The starting design is a nanobody (VHH) modelled against the minor tail protein of a Wilnyevirus, or possibly one domain of it.

Target sequence: MSWQVELTKSLDEEGIVAYDVLDSTGHSLRVDVGTRQAIEIYRRGSAIGFSILEWDETGGLISEEHHTSIGLGEPTPVTIPLLVDITTSIYSEYE

Starting nanobody sequence: QVQLVESGGGLVQPGRSLRLSCAASGYDLSKKAVAWYRQAPGKQRELVASITSKGIAVYADSVKGRFTISRDNGKNTVYLQMNSLKPEDTAVYYCNVIARMYWGQGTQVTVSS

A model of the two together, with the target as the first chain:
């Protein structure tokens, strides 16, 4: 079971809806926050990255800014509980 | 403003112990994931240990069984207990609030006979 599926399930238990986004670089997860913003959660190399996306009123993407990351130094595994805590911490800033 | 201050480093002989502290002001650590990183001279910063808001800890393989990350709710502080220290543990140790990318100035640990 992929980390995206497990993280989505665990976030749902916390009352946070995450959805899968597929683009040319693969799957990422997205969590809508604020008015026109989202947390995008993605793997890049050995790290899991967290970016904040923002759209204008017409749906055009106006920014994608790296917010934080957690390294996946070999052989240190990233755990779902850690990803949930990071996500919920960011999420709470938009409530 | 948010400030993280690492302390507890020093010069010790192999096999000894140290406890590092990461104290925060202007920010409540008790509900946040916190990590310890270290950086030896000429090397990249590497993750050593992390702890979730619920107390679940993850460790780098090189420190498993020797290091313990913990938190003290009353002091707004996260600790790294380092036992059975080895020369390869020599580094500057930094704490980091993962969701905010806040870093302290670091504390030096030197393990030498």
């Amino acid at each position: 079971m992929s980390w995206q599926v497990e993280l989505t399930k665990s976030l749902d238990e916390e009352g946070i809806v995450a959805y899968d986004v597929l683009d040319s670089t693969g799957h990422s997860l997205r969590v809508d926050v604020g008015t026109r913003q989202a947390i995008e959660i993605y793997r890049r190399g050995s790290a899991i990255g967290f970016s904040i996306l923002e759209w204008d009123e017409t749906g055009g993407l106006i920014s994608e800014e790296h917010h934080t990351s957690i390294g996946l130094g070999e052989p240190t595994p990233v755990t779902i509980p850690l990803l949930v805590d990071i996500t919920t911490s960011i999420y709470s800033e938009y409530e | 403003q948010v400030q993280l201050v690492e302390s507890g480093g020093g010069l010790v002989q192999p096999g000894r112990s140290l406890r590092l502290s990461c104290a925060a002001s202007g920010y409540d650590l008790s509900k946040k994931a916190v990590a310890w990183y270290r950086q030896a001279p000429g090397k990249q910063r590497e993750l050593v240990a992390s702890i979730t808001s619920k107390g679940i800890a993850v460790y780098a393989d090189s420190v498993k069984g020797r290091f313990t990350i913990s938190r003290d709710n009353g002091k707004n502080t996260v600790y790294l207990q380092m036992n059975s220290l080895k020369p390869e543990d020599t580094a500057v140790y930094y704490c980091n609030v993962i969701a905010r990318m806040y870093w302290g100035q670091g504390t030096q640990v030197t393990v030498s006979s």

Numbering is sequential along each chain and follows no antibody scheme. The binder sits across a helical stretch and a neighbouring strand of the target. In CDR2, Ser50, Thr52, Ile56 and Val58 lie against the target's Thr79, Pro81, Leu82 and Asp85, while Ser53 hydrogen-bonds to Asp85 and Lys54 pairs with target Glu14. CDR3 runs along the strand, making backbone hydrogen bonds to target His67 and Thr68, and its Arg100 forms a salt bridge with target Glu93. Lys32 in CDR1 reaches target Ser89, and framework Leu47 rests on target Ile70.

All structures and effects described here come from computation, and none has been confirmed by experiment. Each trial makes one binder mutation in the working design, the best so far, and is judged against it.

## Trial 1: position 101

The mutation p.Met101Ile replaces a flexible CDR3 side chain that lies against target His67 and Thr68. The variant is a poorer predicted binder. No reliable pose emerges, so its contacts are unknown, but branching close to the backbone may fit badly beside the strand.

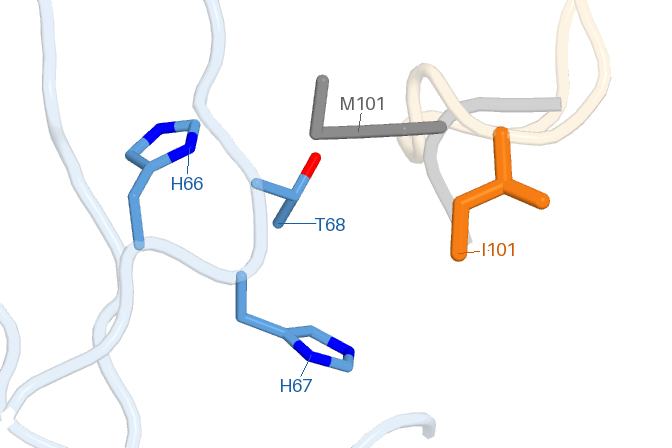
Binder p.Met101Ile, overlaid on the earlier pose near target His66, His67 and Thr68, with the old side chain gray, the new one orange and target residues blue. Each close-up shows one of several predicted models, with close polar atoms joined by dashes; some don't hold up in repeat predictions, and the text doesn't count them.

## Trial 2: position 50

In CDR2, p.Ser50Trp puts a large aromatic group where serine touches target Leu82. This is predicted to weaken binding. The binder cannot be placed with confidence, possibly because the indole ring needs more room than the site offers.

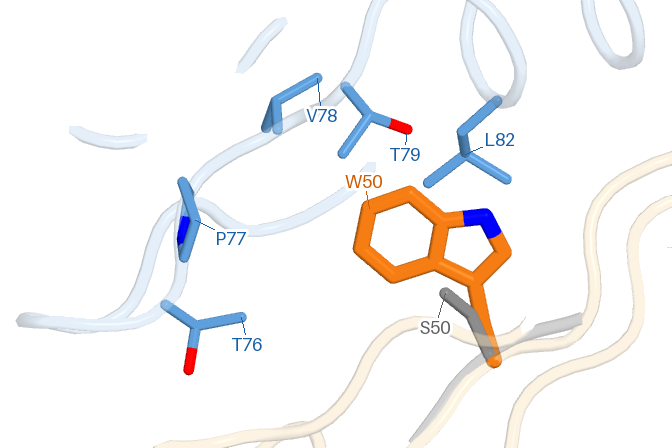
Binder p.Ser50Trp, overlaid on the earlier pose near target Val78, Thr79 and Leu82.

## Trial 3: position 101

With p.Met101Val, the methionine against target His67 and Thr68 becomes a short hydrophobic residue. The predicted effect is negative. The pose is again uncertain, and the parallel with isoleucine suggests that β-branched, nonpolar side chains suit this position poorly.

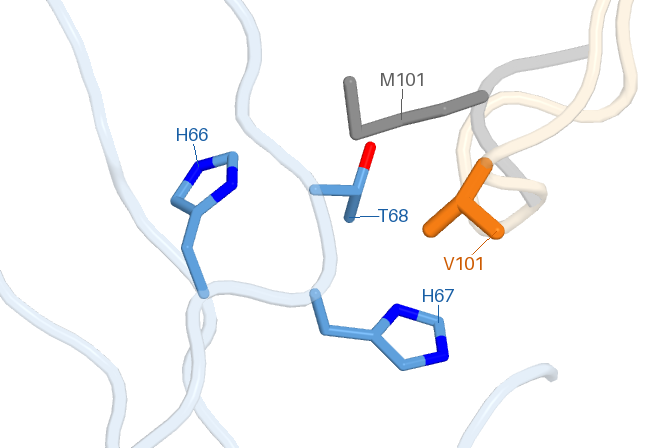
Binder p.Met101Val with target His66, His67 and Thr68.

## Trial 4: position 101

The mutation p.Met101Asn brings a small polar amide to the same contact with target His67 and Thr68. The result is a much better predicted binder and becomes the working design. Asn101 still touches Thr68 and hydrogen-bonds to the His67 backbone. Binder Tyr37 gains a hydrogen bond to the backbone of target Gly71, Leu47 reaches target Thr76, and Val58 moves from target Thr79 to Pro77. A compact amide probably complements the strand's exposed backbone and helps the framework settle.

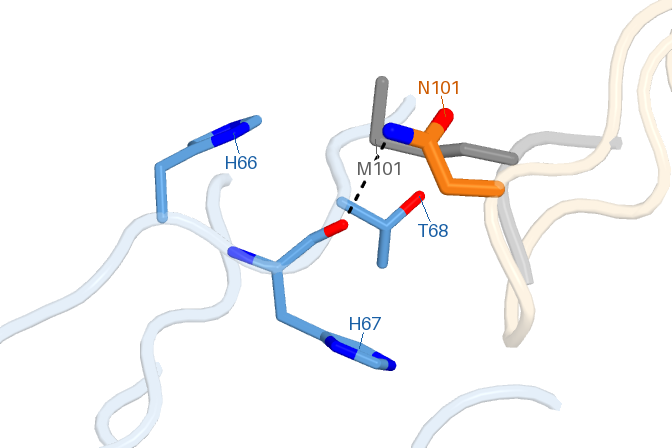
Binder p.Met101Asn with target His66, His67 and Thr68.

## Trial 5: position 58

In CDR2, p.Val58Asp introduces a charge where valine now rests on target Pro77. The mutation is predicted to strengthen binding and joins Asn101 in the working design. Asp58 only grazes target Thr79, and binder Lys32 loses its hydrogen bond to target Ser89, so the contacts do not explain the gain.

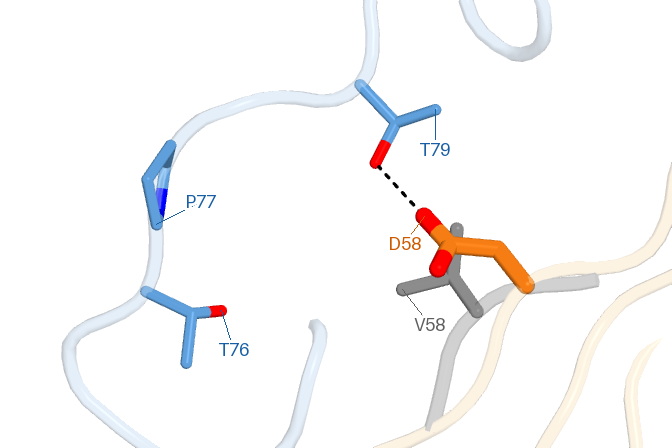
Binder p.Val58Asp with target Thr76, Pro77 and Thr79.

## Trial 6: position 101

The mutation p.Asn101His exchanges the amide lying against target Thr68 for an imidazole ring. The predicted effect is strongly negative. His101 hydrogen-bonds to the backbone of target His67 and Thr68, and binder Lys54 pairs with target Glu14, but Tyr37 and Leu47 both lose target Gly71. Polarity alone seems insufficient here, and the larger ring may make its bonds at the framework's expense.

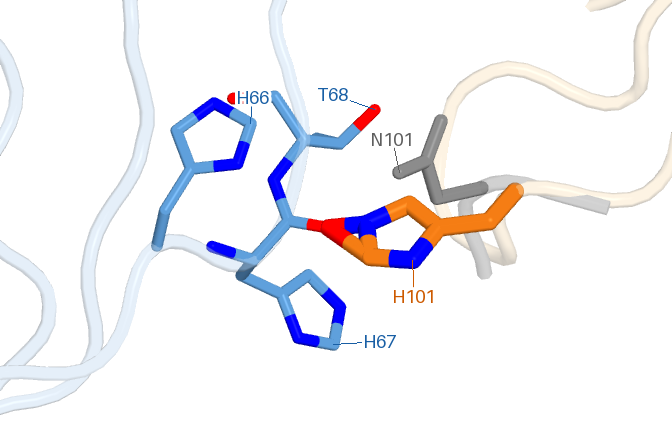
Binder p.Asn101His with target His66, His67 and Thr68.

## Trial 7: position 58

With p.Asp58Glu, the acid that grazes target Thr79 grows by one methylene. The predicted effect is neutral, and Asp58 stays. Glu58 rests more fully on Thr79, while binder Tyr37 and Leu47 add contacts with target Leu72 and Thr76, respectively. This position appears to accept either acid.

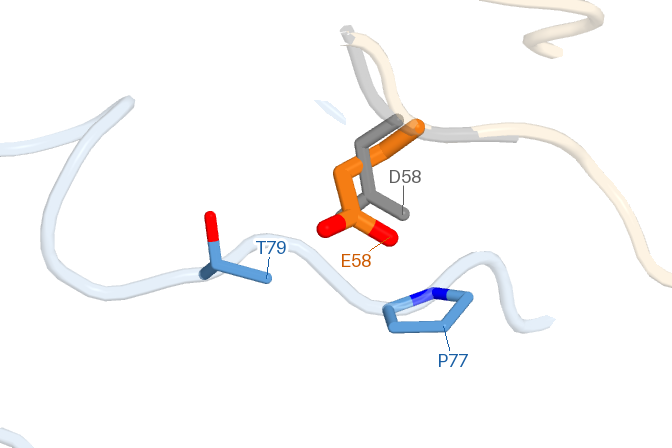
Binder p.Asp58Glu with target Pro77 and Thr79.

## Trial 8: position 53

The mutation p.Ser53Ala removes the hydroxyl from a CDR2 residue that hydrogen-bonds to target Asp85 through both side chain and backbone. A poorer predicted binder results. Only the backbone bond survives, suggesting that the hydroxyl is a useful donor to the carboxylate.

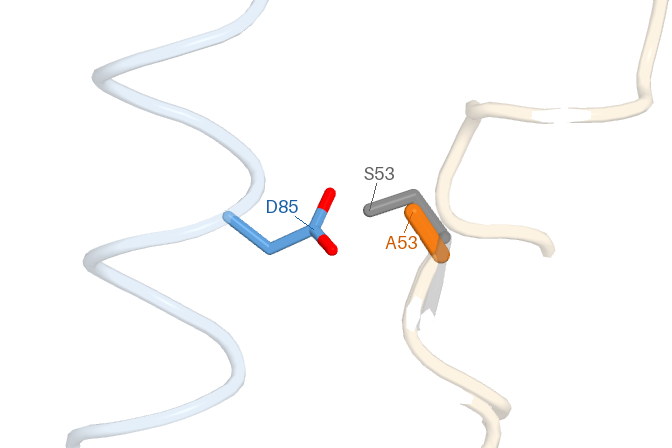
Binder p.Ser53Ala with target Asp85.

## Trial 9: position 55

In CDR2, p.Gly55Leu adds a side chain where glycine has no lasting target contact. Predicted binding is essentially unchanged, and glycine is retained. Leu55 also stays clear of the target, which probably explains the tolerance, although binder Ala33 gains a backbone hydrogen bond to target Asp85 and Tyr37 touches target Leu72.

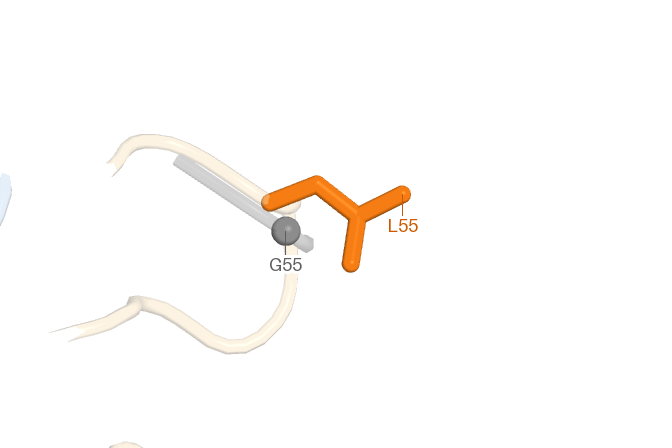
Binder p.Gly55Leu, with no target residue near enough to draw.

## Trial 10: position 50

The mutation p.Ser50Arg places a long, charged side chain where serine meets target Leu82. It is predicted to weaken binding greatly. Arg50 still touches Leu82, but the binder shifts. It gains contacts with target Pro81, Asp85 and Ser89, while Tyr37 loses target Gly71 and Leu47 loses both Gly71 and Ile70. The added bulk likely pushes the framework away.

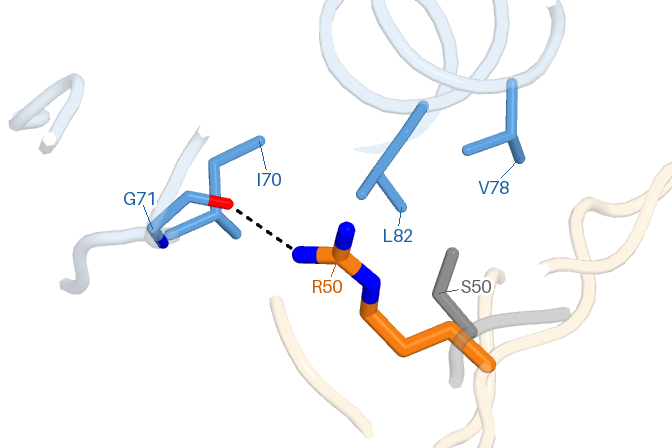
Binder p.Ser50Arg with target Ile70, Gly71, Val78 and Leu82.

## Trial 11: position 98

In CDR3, p.Ile98Tyr alters a residue that sits against target Ile70 and Ile86 and bonds to target Thr68 through its backbone. The variant is a far poorer predicted binder. Tyr98 keeps all these contacts, and binder Lys32 even gains a salt bridge with target Glu93. The contacts do not account for the loss, though a flat ring may fit badly between two isoleucines.

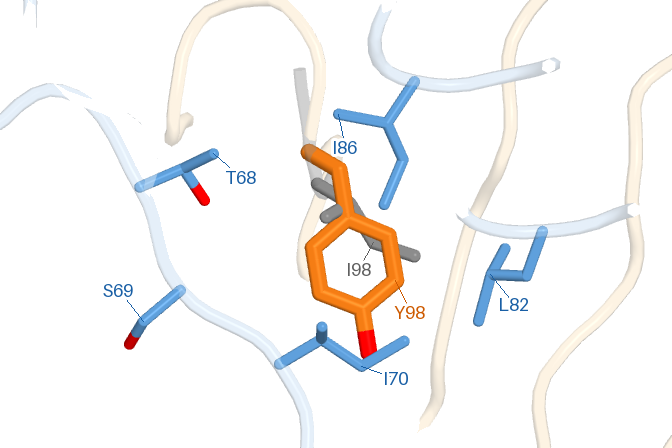
Binder p.Ile98Tyr with target Thr68, Ile70, Leu82 and Ile86.

## Trial 12: position 50

With p.Ser50Ile, the serine beside target Leu82 becomes branched and hydrophobic. The predicted effect is large and negative. Ile50 reaches target Ile86 as well as Leu82, but the pose moves: binder Tyr37 and Leu47 lose target Gly71, and the Ile98 backbone switches from target Thr68 to His67. Since tryptophan and arginine also fare badly, size is the likely problem.

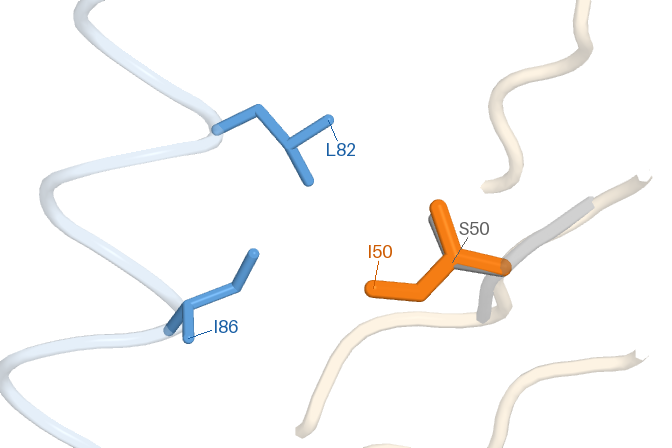
Binder p.Ser50Ile near target Leu82 and Ile86, with the earlier binder overlaid on the new pose.

## Trial 13: position 32

In CDR1, p.Lys32Asp shortens and reverses the charge of a residue that now only brushes target Ser89. This is predicted to strengthen binding substantially, and Asp32 is carried forward with Asp58 and Asn101. Asp32 hydrogen-bonds to Ser89, binder Arg100 bonds to the same serine's side chain and backbone, and Ala99 meets target Ile86. The short acceptor may both engage the serine and let CDR3 close onto the helix.

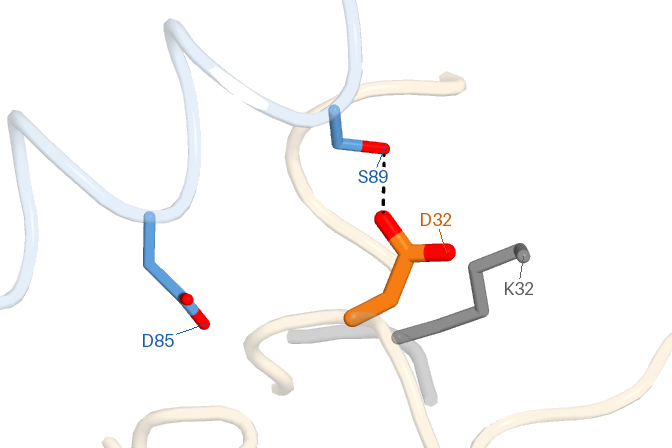
Binder p.Lys32Asp with target Asp85 and Ser89.

## Trial 14: position 35

The mutation p.Ala35Arg enlarges a CDR1 residue in slight contact with target Ile70. It gives a much poorer predicted binder. Arg35 lies against Ile70 and forms a salt bridge with target Glu74, which binder Tyr37 and Leu47 also reach. Both lose Ile70, however, and Tyr37 loses its bond to target Gly71. The new ion pair apparently cannot repay the displaced framework contacts.

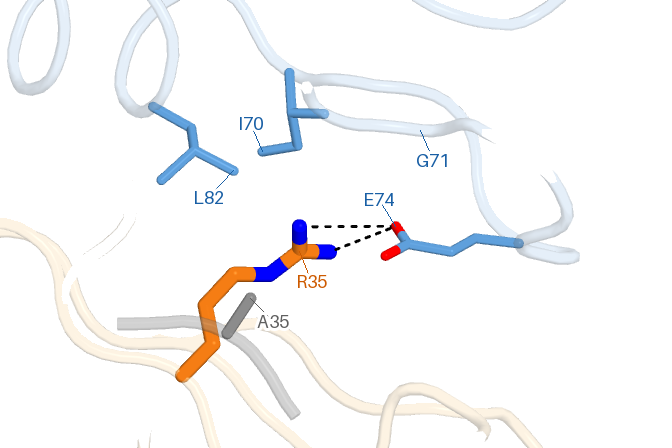
Binder p.Ala35Arg with target Ile70, Gly71, Glu74 and Leu82.

## Trial 15: position 33

In CDR1, p.Ala33Val adds two methyl groups to a residue that touches target Asp85 and hydrogen-bonds to it through the backbone. The predicted effect is sharply negative. Val33 contacts target Leu82, Asp85 and Ile86 but lacks the hydrogen bond, while binder Ser50 loses Leu82 and Tyr37 loses target Ile70. Even this modest bulk seems to crowd the helix face.

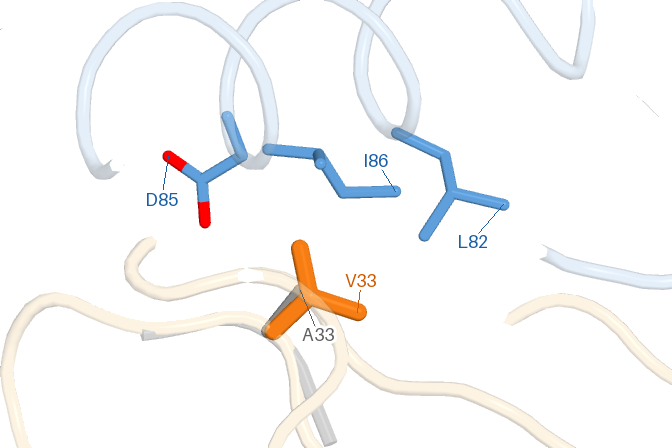
Binder p.Ala33Val with target Leu82, Asp85 and Ile86.

## Trial 16: position 98

With p.Ile98Ala, the side chain bridging target Ile70 and Ile86 shrinks to a methyl group. The mutation is predicted to weaken binding. Ala98 keeps Ile86 and the backbone bond to target Thr68 but no longer reaches Ile70, probably leaving hydrophobic space unfilled.

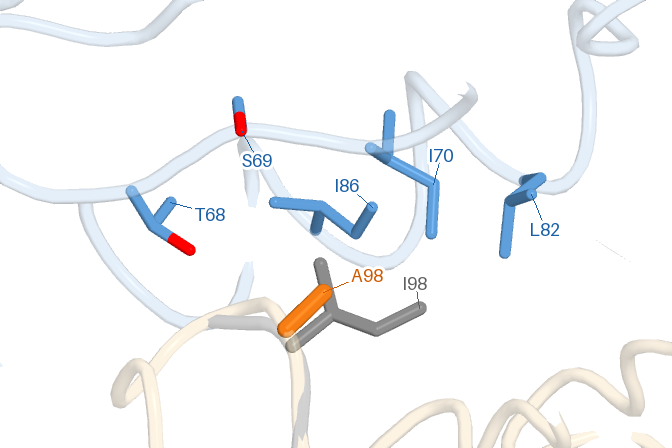
Binder p.Ile98Ala with target Thr68, Ile70, Leu82 and Ile86.

## Trial 17: position 98

The mutation p.Ile98His sets a polar ring in place of the isoleucine between target Ile70 and Ile86. This variant is a far poorer predicted binder. His98 retains the old contacts and adds a hydrogen bond to target Thr68, but binder Tyr37 and Leu47 lose Ile70, and Leu47 also loses target Gly71. Together with tyrosine and alanine, this suggests a site that needs an aliphatic side chain of about isoleucine's size.

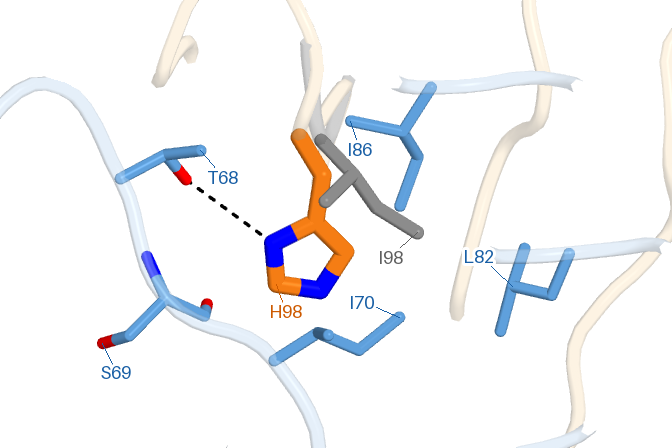
Binder p.Ile98His with target Thr68, Ile70, Leu82 and Ile86.

## Trial 18: position 52

In CDR2, p.Thr52Val swaps a hydroxyl for a methyl group on a residue lying against target Leu82 and Asp85. The predicted effect is negative. Val52 touches the same residues, so the contacts offer no explanation, although a hydroxyl may be a better neighbour for the carboxylate.

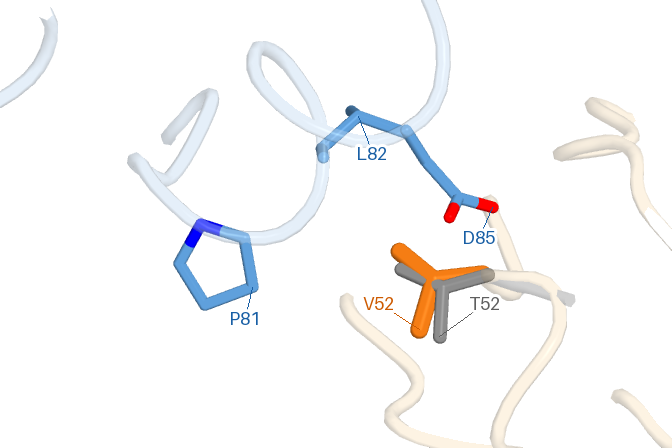
Binder p.Thr52Val with target Pro81, Leu82 and Asp85.

## Trial 19: position 53

The mutation p.Ser53Asp replaces the serine whose hydroxyl and backbone both bond to target Asp85. The product is a poorer predicted binder. The backbone bond persists, but two negative charges now sit close together, and binder Arg100 loses a hydrogen bond to target Ser89 as Lys31 gains one. As with alanine, the missing donor probably matters, here with repulsion added.

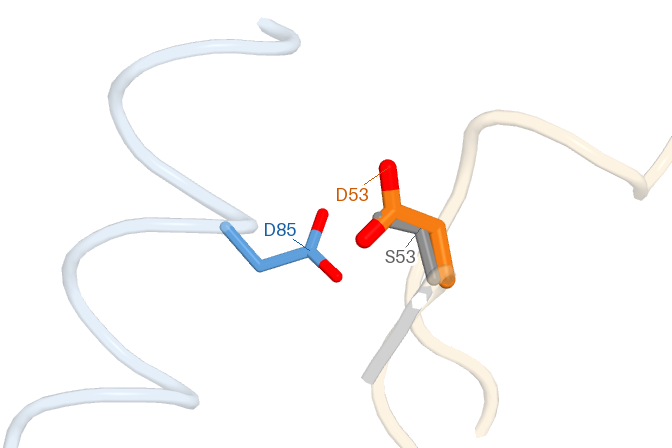
Binder p.Ser53Asp with target Asp85.

## The final design and what the target favors

The best design overall carries p.Lys32Asp, p.Val58Asp and p.Met101Asn. It is a far better predicted binder than the starting nanobody, and its interface is modelled with confidence.

Final sequence: QVQLVESGGGLVQPGRSLRLSCAASGYDLSKDAVAWYRQAPGKQRELVASITSKGIADYADSVKGRFTISRDNGKNTVYLQMNSLKPEDTAVYYCNVIARNYWGQGTQVTVSS

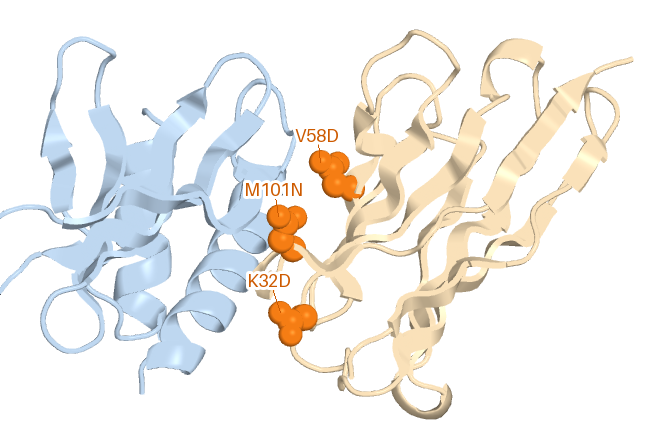
The whole final complex, with the target pale blue, the binder pale orange and side chains that differ from the start as orange spheres.

Along the target's strand, the predictions favor a compact amide at binder position 101, where asparagine meets the His67 backbone and outperforms methionine, isoleucine, valine and histidine. They favor isoleucine at 98 to bridge target Ile70 and Ile86, with alanine apparently too small and rings faring worse still.

On the target's helix, the preferred partners are short and polar: Asp32 for Ser89, and Thr52 and the Ser53 hydroxyl for Asp85. Binder Arg100, which is not varied here, links target Ser89 and Glu93. Positions 33, 35 and 50 do best with their small alanine and serine side chains. Away from the main contacts, position 58 accepts either acid and position 55 tolerates leucine.

The predictions argue against added bulk at 33, 35 and 50, an acid at 53 facing target Asp85, and changes that draw framework Tyr37 and Leu47 away from target Ile70 and Gly71. Several of the largest predicted losses disturb that framework patch, even when the mutated residue gains contacts of its own.